The target is ribosome-binding factor A from Verrucomicrobiota, possibly a single domain of it.

Target sequence: MQSLRHQRVRELIKRESGDLLRSHLPLESFGLVSVHEVFVSGDLKHAKVLLGHVGKVEQRSKAEGYLQQHRGTLQQEMSHRVQLKYSPLVRFTFDDSIAMGNNVLDIIEEIEQSGDLET

Starting binder sequence: SQERALERFIAATVAEVNRLLQQGKDEEAKQYGEDSIREMERRYKSPRMQRKIRILRKILRRLL

Modelled complex:
Amino acid sequence: MQSLRHQRVRELIKRESGDLLRSHLPLESFGLVSVHEVFVSGDLKHAKVLLGHVGKVEQRSKAEGYLQQHRGTLQQEMSHRVQLKYSPLVRFTFDDSIAMGNNVLDIIEEIEQSGDLET
Amino acid sequence: SQERALERFIAATVAEVNRLLQQGKDEEAKQYGEDSIREMERRYKSPRMQRKIRILRKILRRLL
């Protein structure tokens, strides 16, 4: 069982990484990138962000390349967004082991609550 | 409930679209998505459900 603090850090990283990646990876160019799950180490110094993807083969390759090429920039922005006493090291990894359809429901819910596509 | 049924339909549609895309069948993925959206719009009439379908349509149009 993870502590309440650990759970709050995990959920913060999940939200902020989802927002960050959507801003960096426009759907038209990279396909749909979503956050499946976040694992945060016990000491809160490391986070692994598992990503899902829906898109064409070339869009997937482009998204993977972007994450590798911009690793440092993404880390800096995550550190700015996640204002903890420590700035955890964040790693983004695509995980194709789970069906992607459920992640799109989370994205639809998010858009529905924000109204972004309605306006 | 009907809303849960719509959610399952959305999840299945996206999974199949992605399967077709991963096979390089881009035009089939596009057609499958369009056909699925039309069926969702026919079956699920509440304003809330129609809003979710509209959001999915916009996502798929930008993706495909």

All structures and binding effects here are model predictions, and experiments might tell a different story.

What happens when the binder's Arg51 is changed to Gln? This arginine, in helix 3, only grazes the target's Glu112. The mutation is predicted to be neutral. Glutamine brushes target Glu112 and Leu117, and the lost positive charge seems to have contributed little.

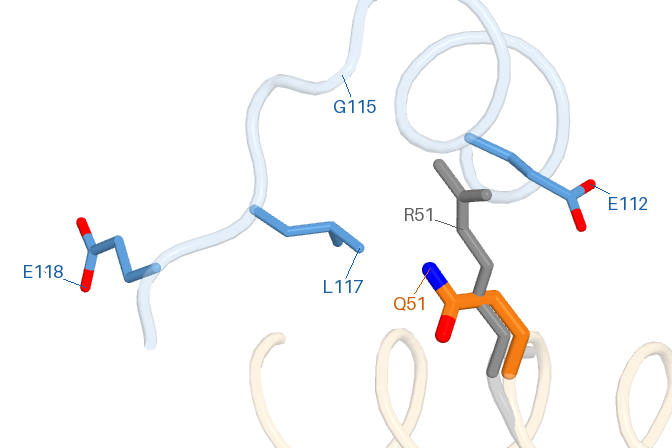
Arg51 to Gln near target Glu112 and Leu117, with the old side chain in gray, the new one in orange and target residues in blue. Dashes in these pictures mark polar contacts in a single prediction; the text counts only contacts that most of the models share.

And Arg51 to Gly, which removes the side chain that grazes target Glu112? The modelled interface is no better or worse. Glycine makes no lasting contact with the target, which suggests that this side chain is dispensable.

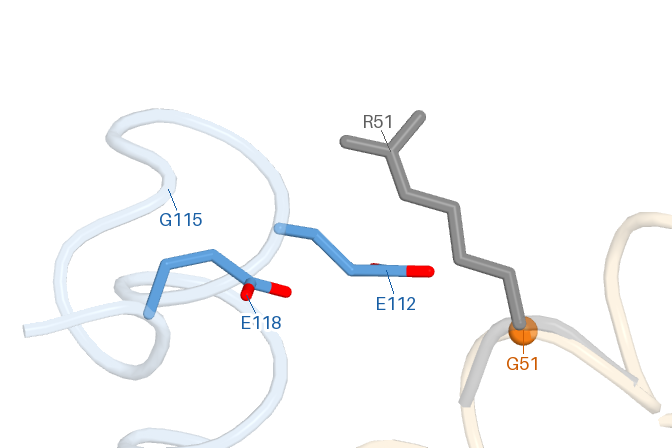
Arg51 to Gly near target Glu112, Gly115 and Glu118.

How does the binder respond to Ile59 to Leu? The helix 3 isoleucine lightly touches a hydrophobic patch of the target: Leu27, Leu32, Ile107, Ile108 and Ile111. The predicted effect is neutral. Leucine settles against target Ile111, perhaps trading diffuse contact for a firmer one of similar worth.

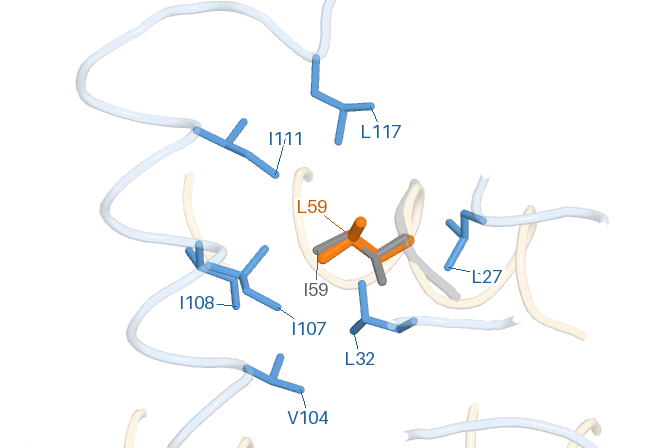
Ile59 to Leu among target Leu27, Leu32, Ile107, Ile108 and Ile111.

What about Leu56 to Glu, where the binder's helix 3 rests on target Ile108? The modelled interface holds about steady. Glutamate only skims target Val104 and Ile108, and binder Asn18 loses its hydrogen bond to the backbone of target His53. The contacts do not explain why these losses are tolerated.

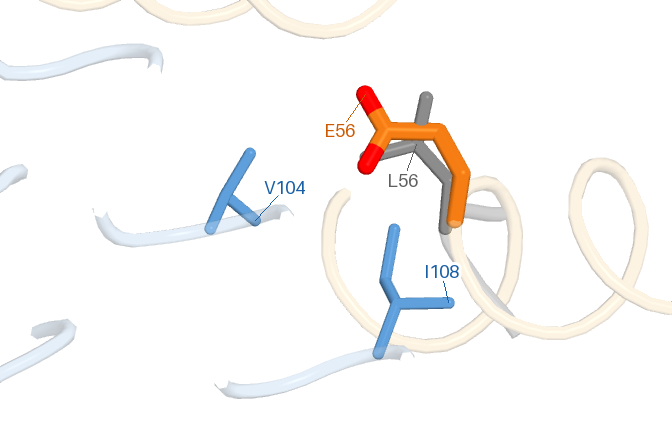
Leu56 to Glu beside target Val104 and Ile108.

Does Arg54 to Asn make a difference? This arginine in the binder's helix 3 has no persistent contact with the target. The mutant is predicted to be neutral, probably because asparagine has none either. The starting design is still the current lead.

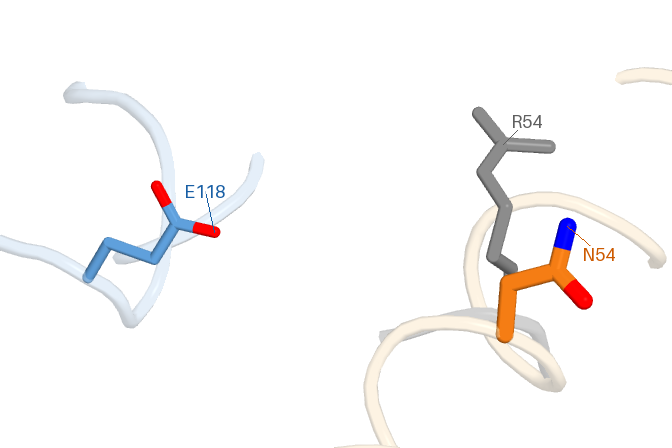
Arg54 to Asn, with target Glu118.

What comes of Leu63 to Ile? At the end of the binder's helix 3, this leucine lies against target Leu27, Gly31 and Val54. The modelled interface improves greatly, and this mutant becomes the current lead. Isoleucine keeps only the Gly31 contact, but its backbone hydrogen-bonds to target Gln59, while the backbone of binder Leu64 bonds to target Lys56. Binder Val14 also trades target Val54 for Met100. Isoleucine branches closer to the backbone than leucine does, which may reseat the binder's tail so that these bonds can form.

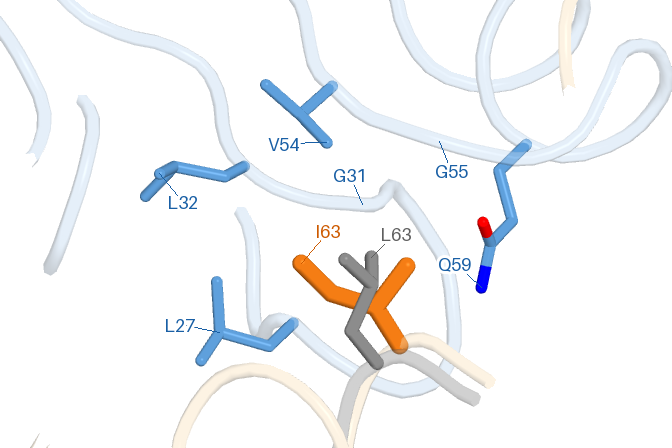
Leu63 to Ile among target Leu27, Gly31, Val54 and Gln59.

With Ile63 in place, what does Leu64 to Met do? The binder's last residue sits just past helix 3 and bonds to target Lys56 through its backbone. The mutation is predicted to be neutral. Methionine, also hydrophobic and of similar size, preserves that bond.

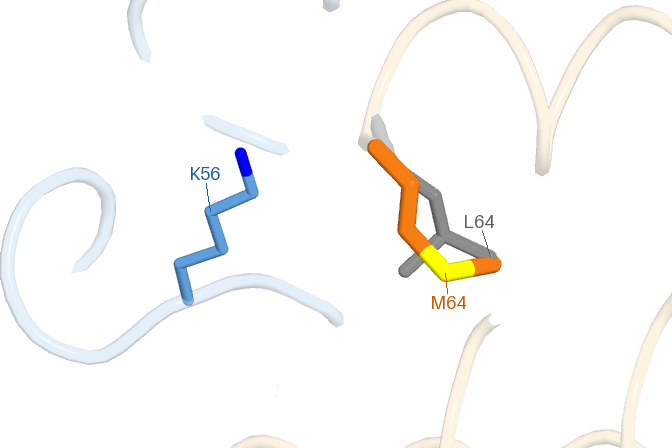
Leu64 to Met beside target Lys56.

How does Lys52 to His fare? The lysine, in the binder's helix 3, leans on target Ile108 and Glu112. Little changes in predicted binding. Histidine stays on Ile108 and hydrogen-bonds to Glu112. Binder Lys58 gains a bond to the backbone of target Glu118 and binder Ile59 meets target Leu27, but binder Glu7 approaches the like-charged target Glu109, so gains and costs may cancel.

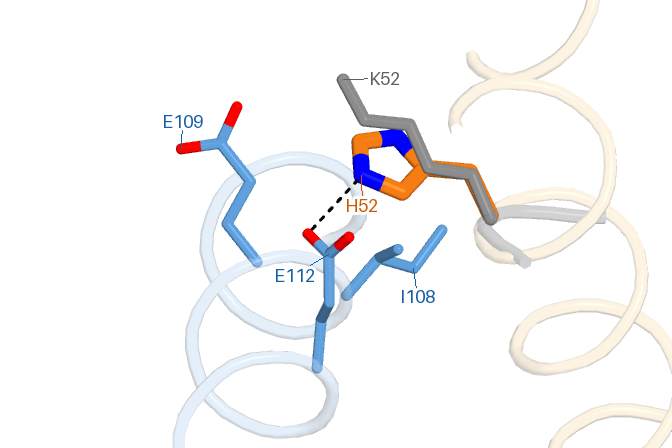
Lys52 to His near target Ile108, Glu109 and Glu112.

What if the binder's Leu64, with its backbone bond to target Lys56, is changed to Gln? The modelled interface deteriorates sharply. The bond disappears, leaving a glancing contact, and binder Val14 loses target Met100. Since methionine is tolerated here and polar glutamine is not, a hydrophobic side chain may be what holds the tail in bonding position.

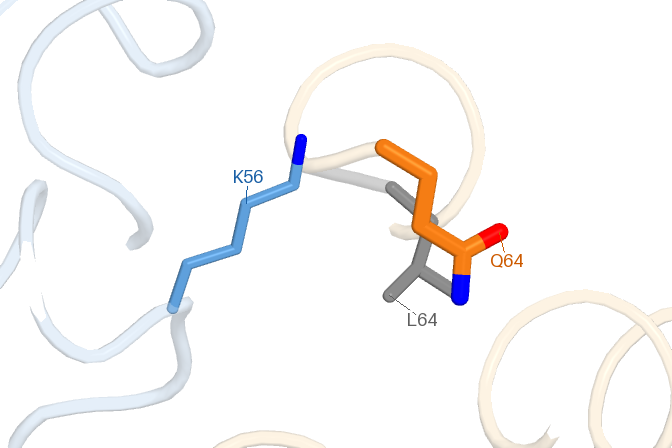
Leu64 to Gln beside target Lys56.

What is the effect of Asn18 to His? In the current lead, this helix 1 asparagine bonds to the backbone of target His53 and nestles against Val54, both on a strand. The mutation is predicted to be strongly deleterious. Histidine keeps the bond but loses Val54, so its ring may fit the strand poorly. New contacts from binder Lys58, Ile59 and Ile63, to the target's Leu117 backbone, Leu27 and Leu32 respectively, do not compensate.

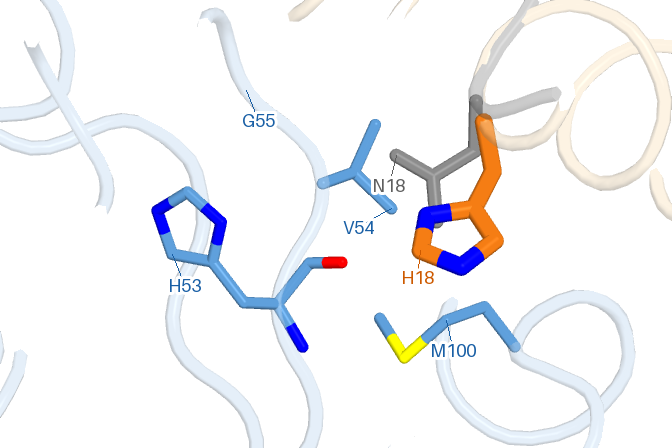
Asn18 to His near target His53, Val54 and Gly55.

What happens with Val14 to Tyr, one turn away in the binder's helix 1? The valine sits against target Met100 and Val104. Predicted binding falls steeply. Tyrosine keeps both and reaches target Leu32 and Val54, and binder Lys58 bonds to the backbones of target Leu117 and Glu118, but binder Asn18 loses its bond to target His53. That loss was tolerated with Leu56 to Glu, so the larger problem may be a bulky ring crowding a site suited to valine.

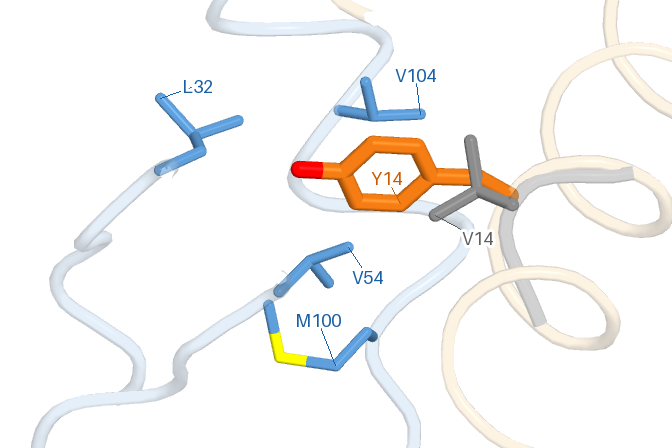
Val14 to Tyr among target Leu32, Val54, Met100 and Val104.

Where does Gln22 to Lys lead? This glutamine in the binder's helix 1 makes only faint contact with target Val57. The mutation is predicted to be beneficial, and it joins Ile63 in the current lead. Lysine hydrogen-bonds to target His53 and to the backbone of Gly55. Its longer, flexible side chain probably reaches partners that glutamine misses.

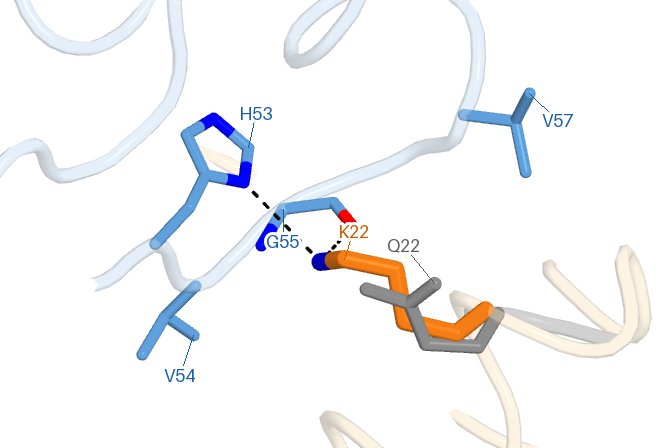
Gln22 to Lys near target His53, Gly55 and Val57.

How does the current lead take Arg62 to Lys? The helix 3 arginine lies across target Leu27 and Glu28, forming a salt bridge with the latter. The modelled interface is essentially unchanged. Lysine keeps the packing without the bridge, and binder Ile63 picks up target Val54. Either the bridge is worth little or the new contact offsets its loss.

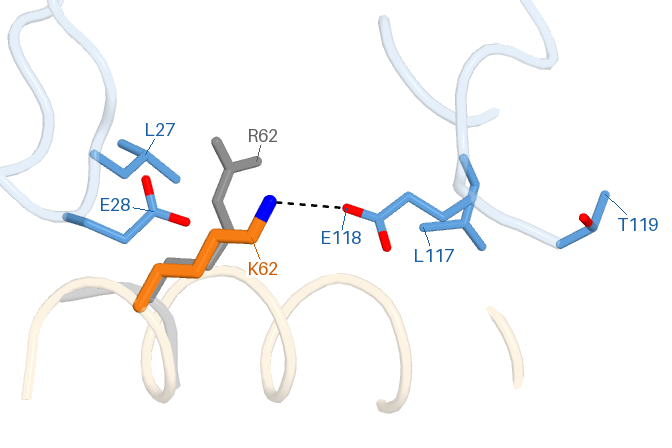
Arg62 to Lys beside target Leu27 and Glu28.

What does Leu64 to Met do now that the binder carries Lys22? Leucine's backbone still bonds to target Lys56. Again the prediction is neutral. Methionine retains the bond and binder Ile63 touches target Val54, consistent with either hydrophobic residue supporting the tail.

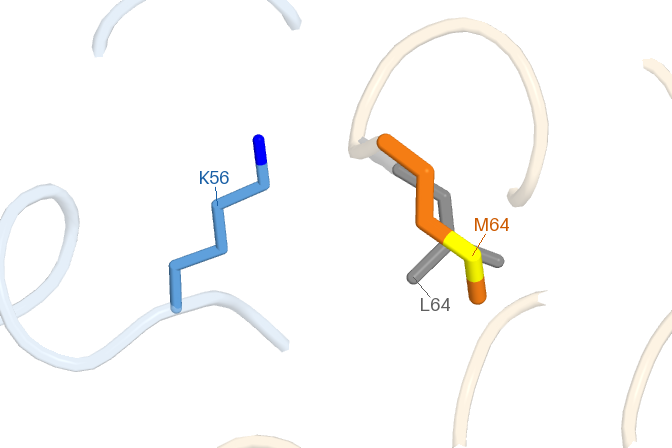
Leu64 to Met next to target Lys56.

And Lys52 to Arg, at the binder position resting on target Ile108 and Glu112? This mutant is predicted to be neutral. Arginine keeps both contacts and forms a salt bridge with Glu112, as does binder Arg48, while binder Ile63 meets target Val54. Salt bridges exposed to water often bring little net gain, which may be the case here.

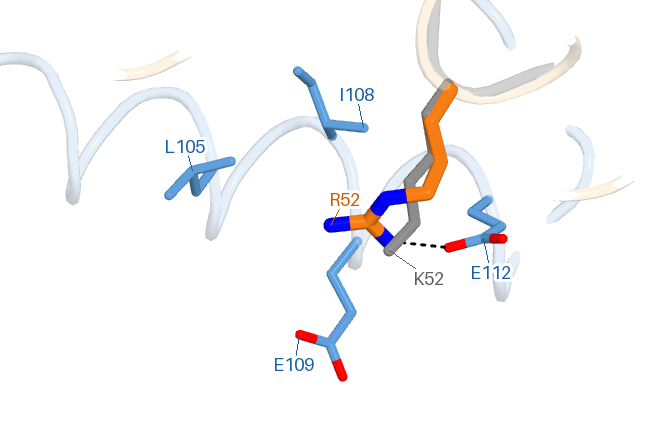
Lys52 to Arg near target Ile108 and Glu112.

What follows from Asp26 to Asn? This aspartate in the binder's helix 2 rests against target Lys56, close to the like-charged Glu58. The modelled interface deteriorates. Asparagine keeps the Lys56 contact and removes the like-charge pairing, but binder Val14 loses target Met100. Attraction to the positive Lys56 may matter more than repulsion from Glu58.

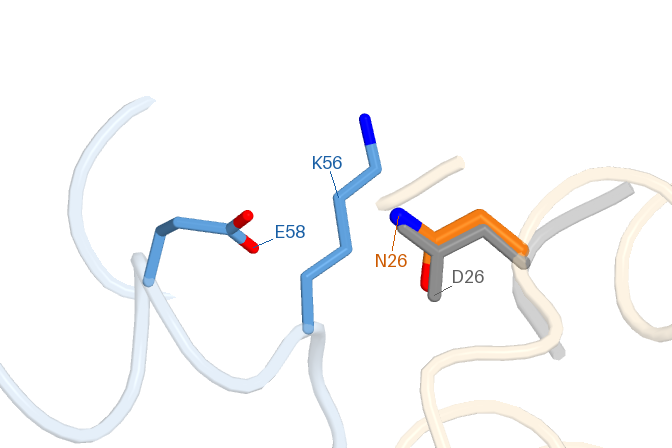
Asp26 to Asn near target Lys56 and Glu58.

Does Lys58 to Met change anything? The lysine extends from the binder's helix 3 to Leu117, in the target's tail. The predicted effect is neutral. Methionine makes the same contact, and binder Ile63 gains target Val54. Lysine's hydrocarbon stretch probably already supplies what the leucine needs.

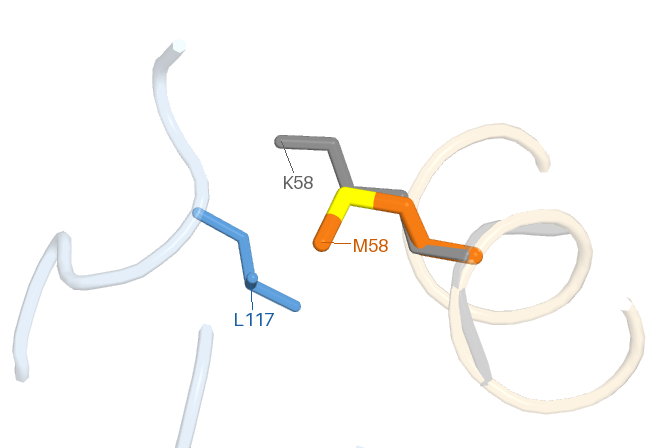
Lys58 to Met beside target Leu117.

What about Arg51 to Asn, at the binder position that grazes target Glu112? The modelled interface stays much as it was. Asparagine is just as loosely engaged, and, as with glutamine and glycine, little seems to depend on this side chain.

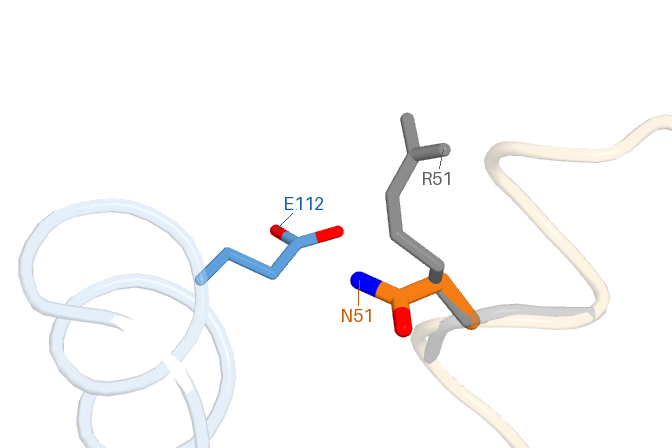
Arg51 to Asn near target Glu112.

How does Lys58 to Tyr compare, where the binder meets target Leu117? It is predicted to be neutral. Tyrosine also lies against Leu117, and binder Ile63 again touches target Val54. The site appears to accept charged, aliphatic and aromatic side chains alike.

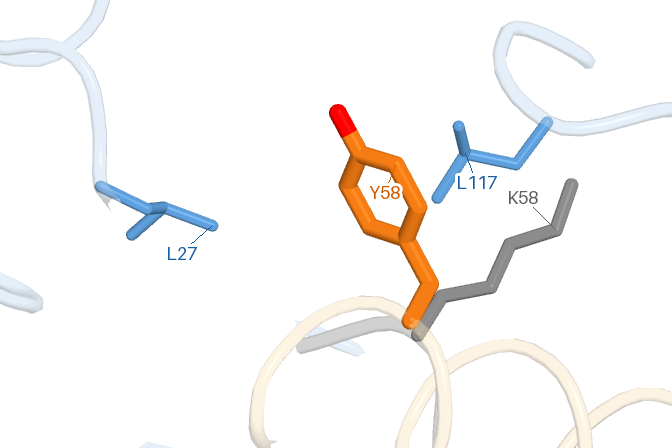
Lys58 to Tyr near target Leu27 and Leu117.

The best design overall carries Leu63 to Ile and Gln22 to Lys. Its interface is modelled with confidence, and it is predicted to be far better than the start.

Final binder sequence: SQERALERFIAATVAEVNRLLKQGKDEEAKQYGEDSIREMERRYKSPRMQRKIRILRKILRRIL

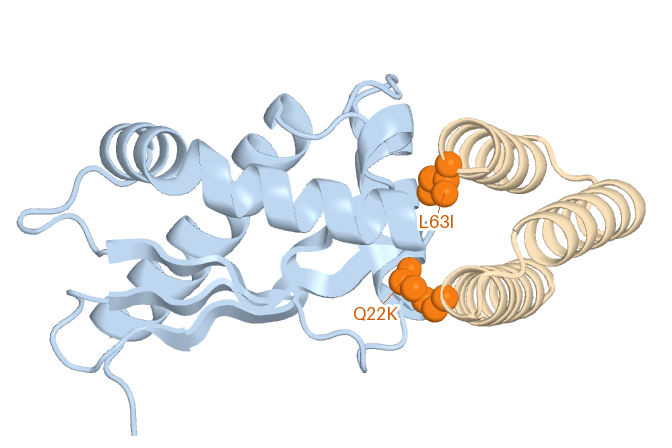
The final complex, with the target in pale blue, the binder in pale orange and the side chains that differ from the start as orange spheres.

Against this target, the predictions favor a binder that covers its hydrophobic helical face and hydrogen-bonds to the neighboring strand and loop. Binder Glu7, Ile10, Ala11, Val14, Lys52, Ile55 and Leu56 cover the face running from target Met100 to Glu112, though several of these were never varied. Position 14 appears to need a compact hydrophobic residue. Along target His53 to Lys56, the predictions favor Asn at binder position 18, the long hydrogen-bond donor Lys at 22 and negatively charged Asp at 26. At the binder's tail, they favor branched Ile at 63 and hydrophobic Leu or Met at 64, whose backbones bond to target Gln59 and Lys56.

The predictions argue against a bulky ring at binder position 14 or 18, a polar side chain such as Gln at 64, and removing the charge at 26. Binder positions 51, 52, 54, 56, 58, 59 and 62 tolerate the mutations tried, and extra salt bridges to target Glu112 bring no clear predicted gain.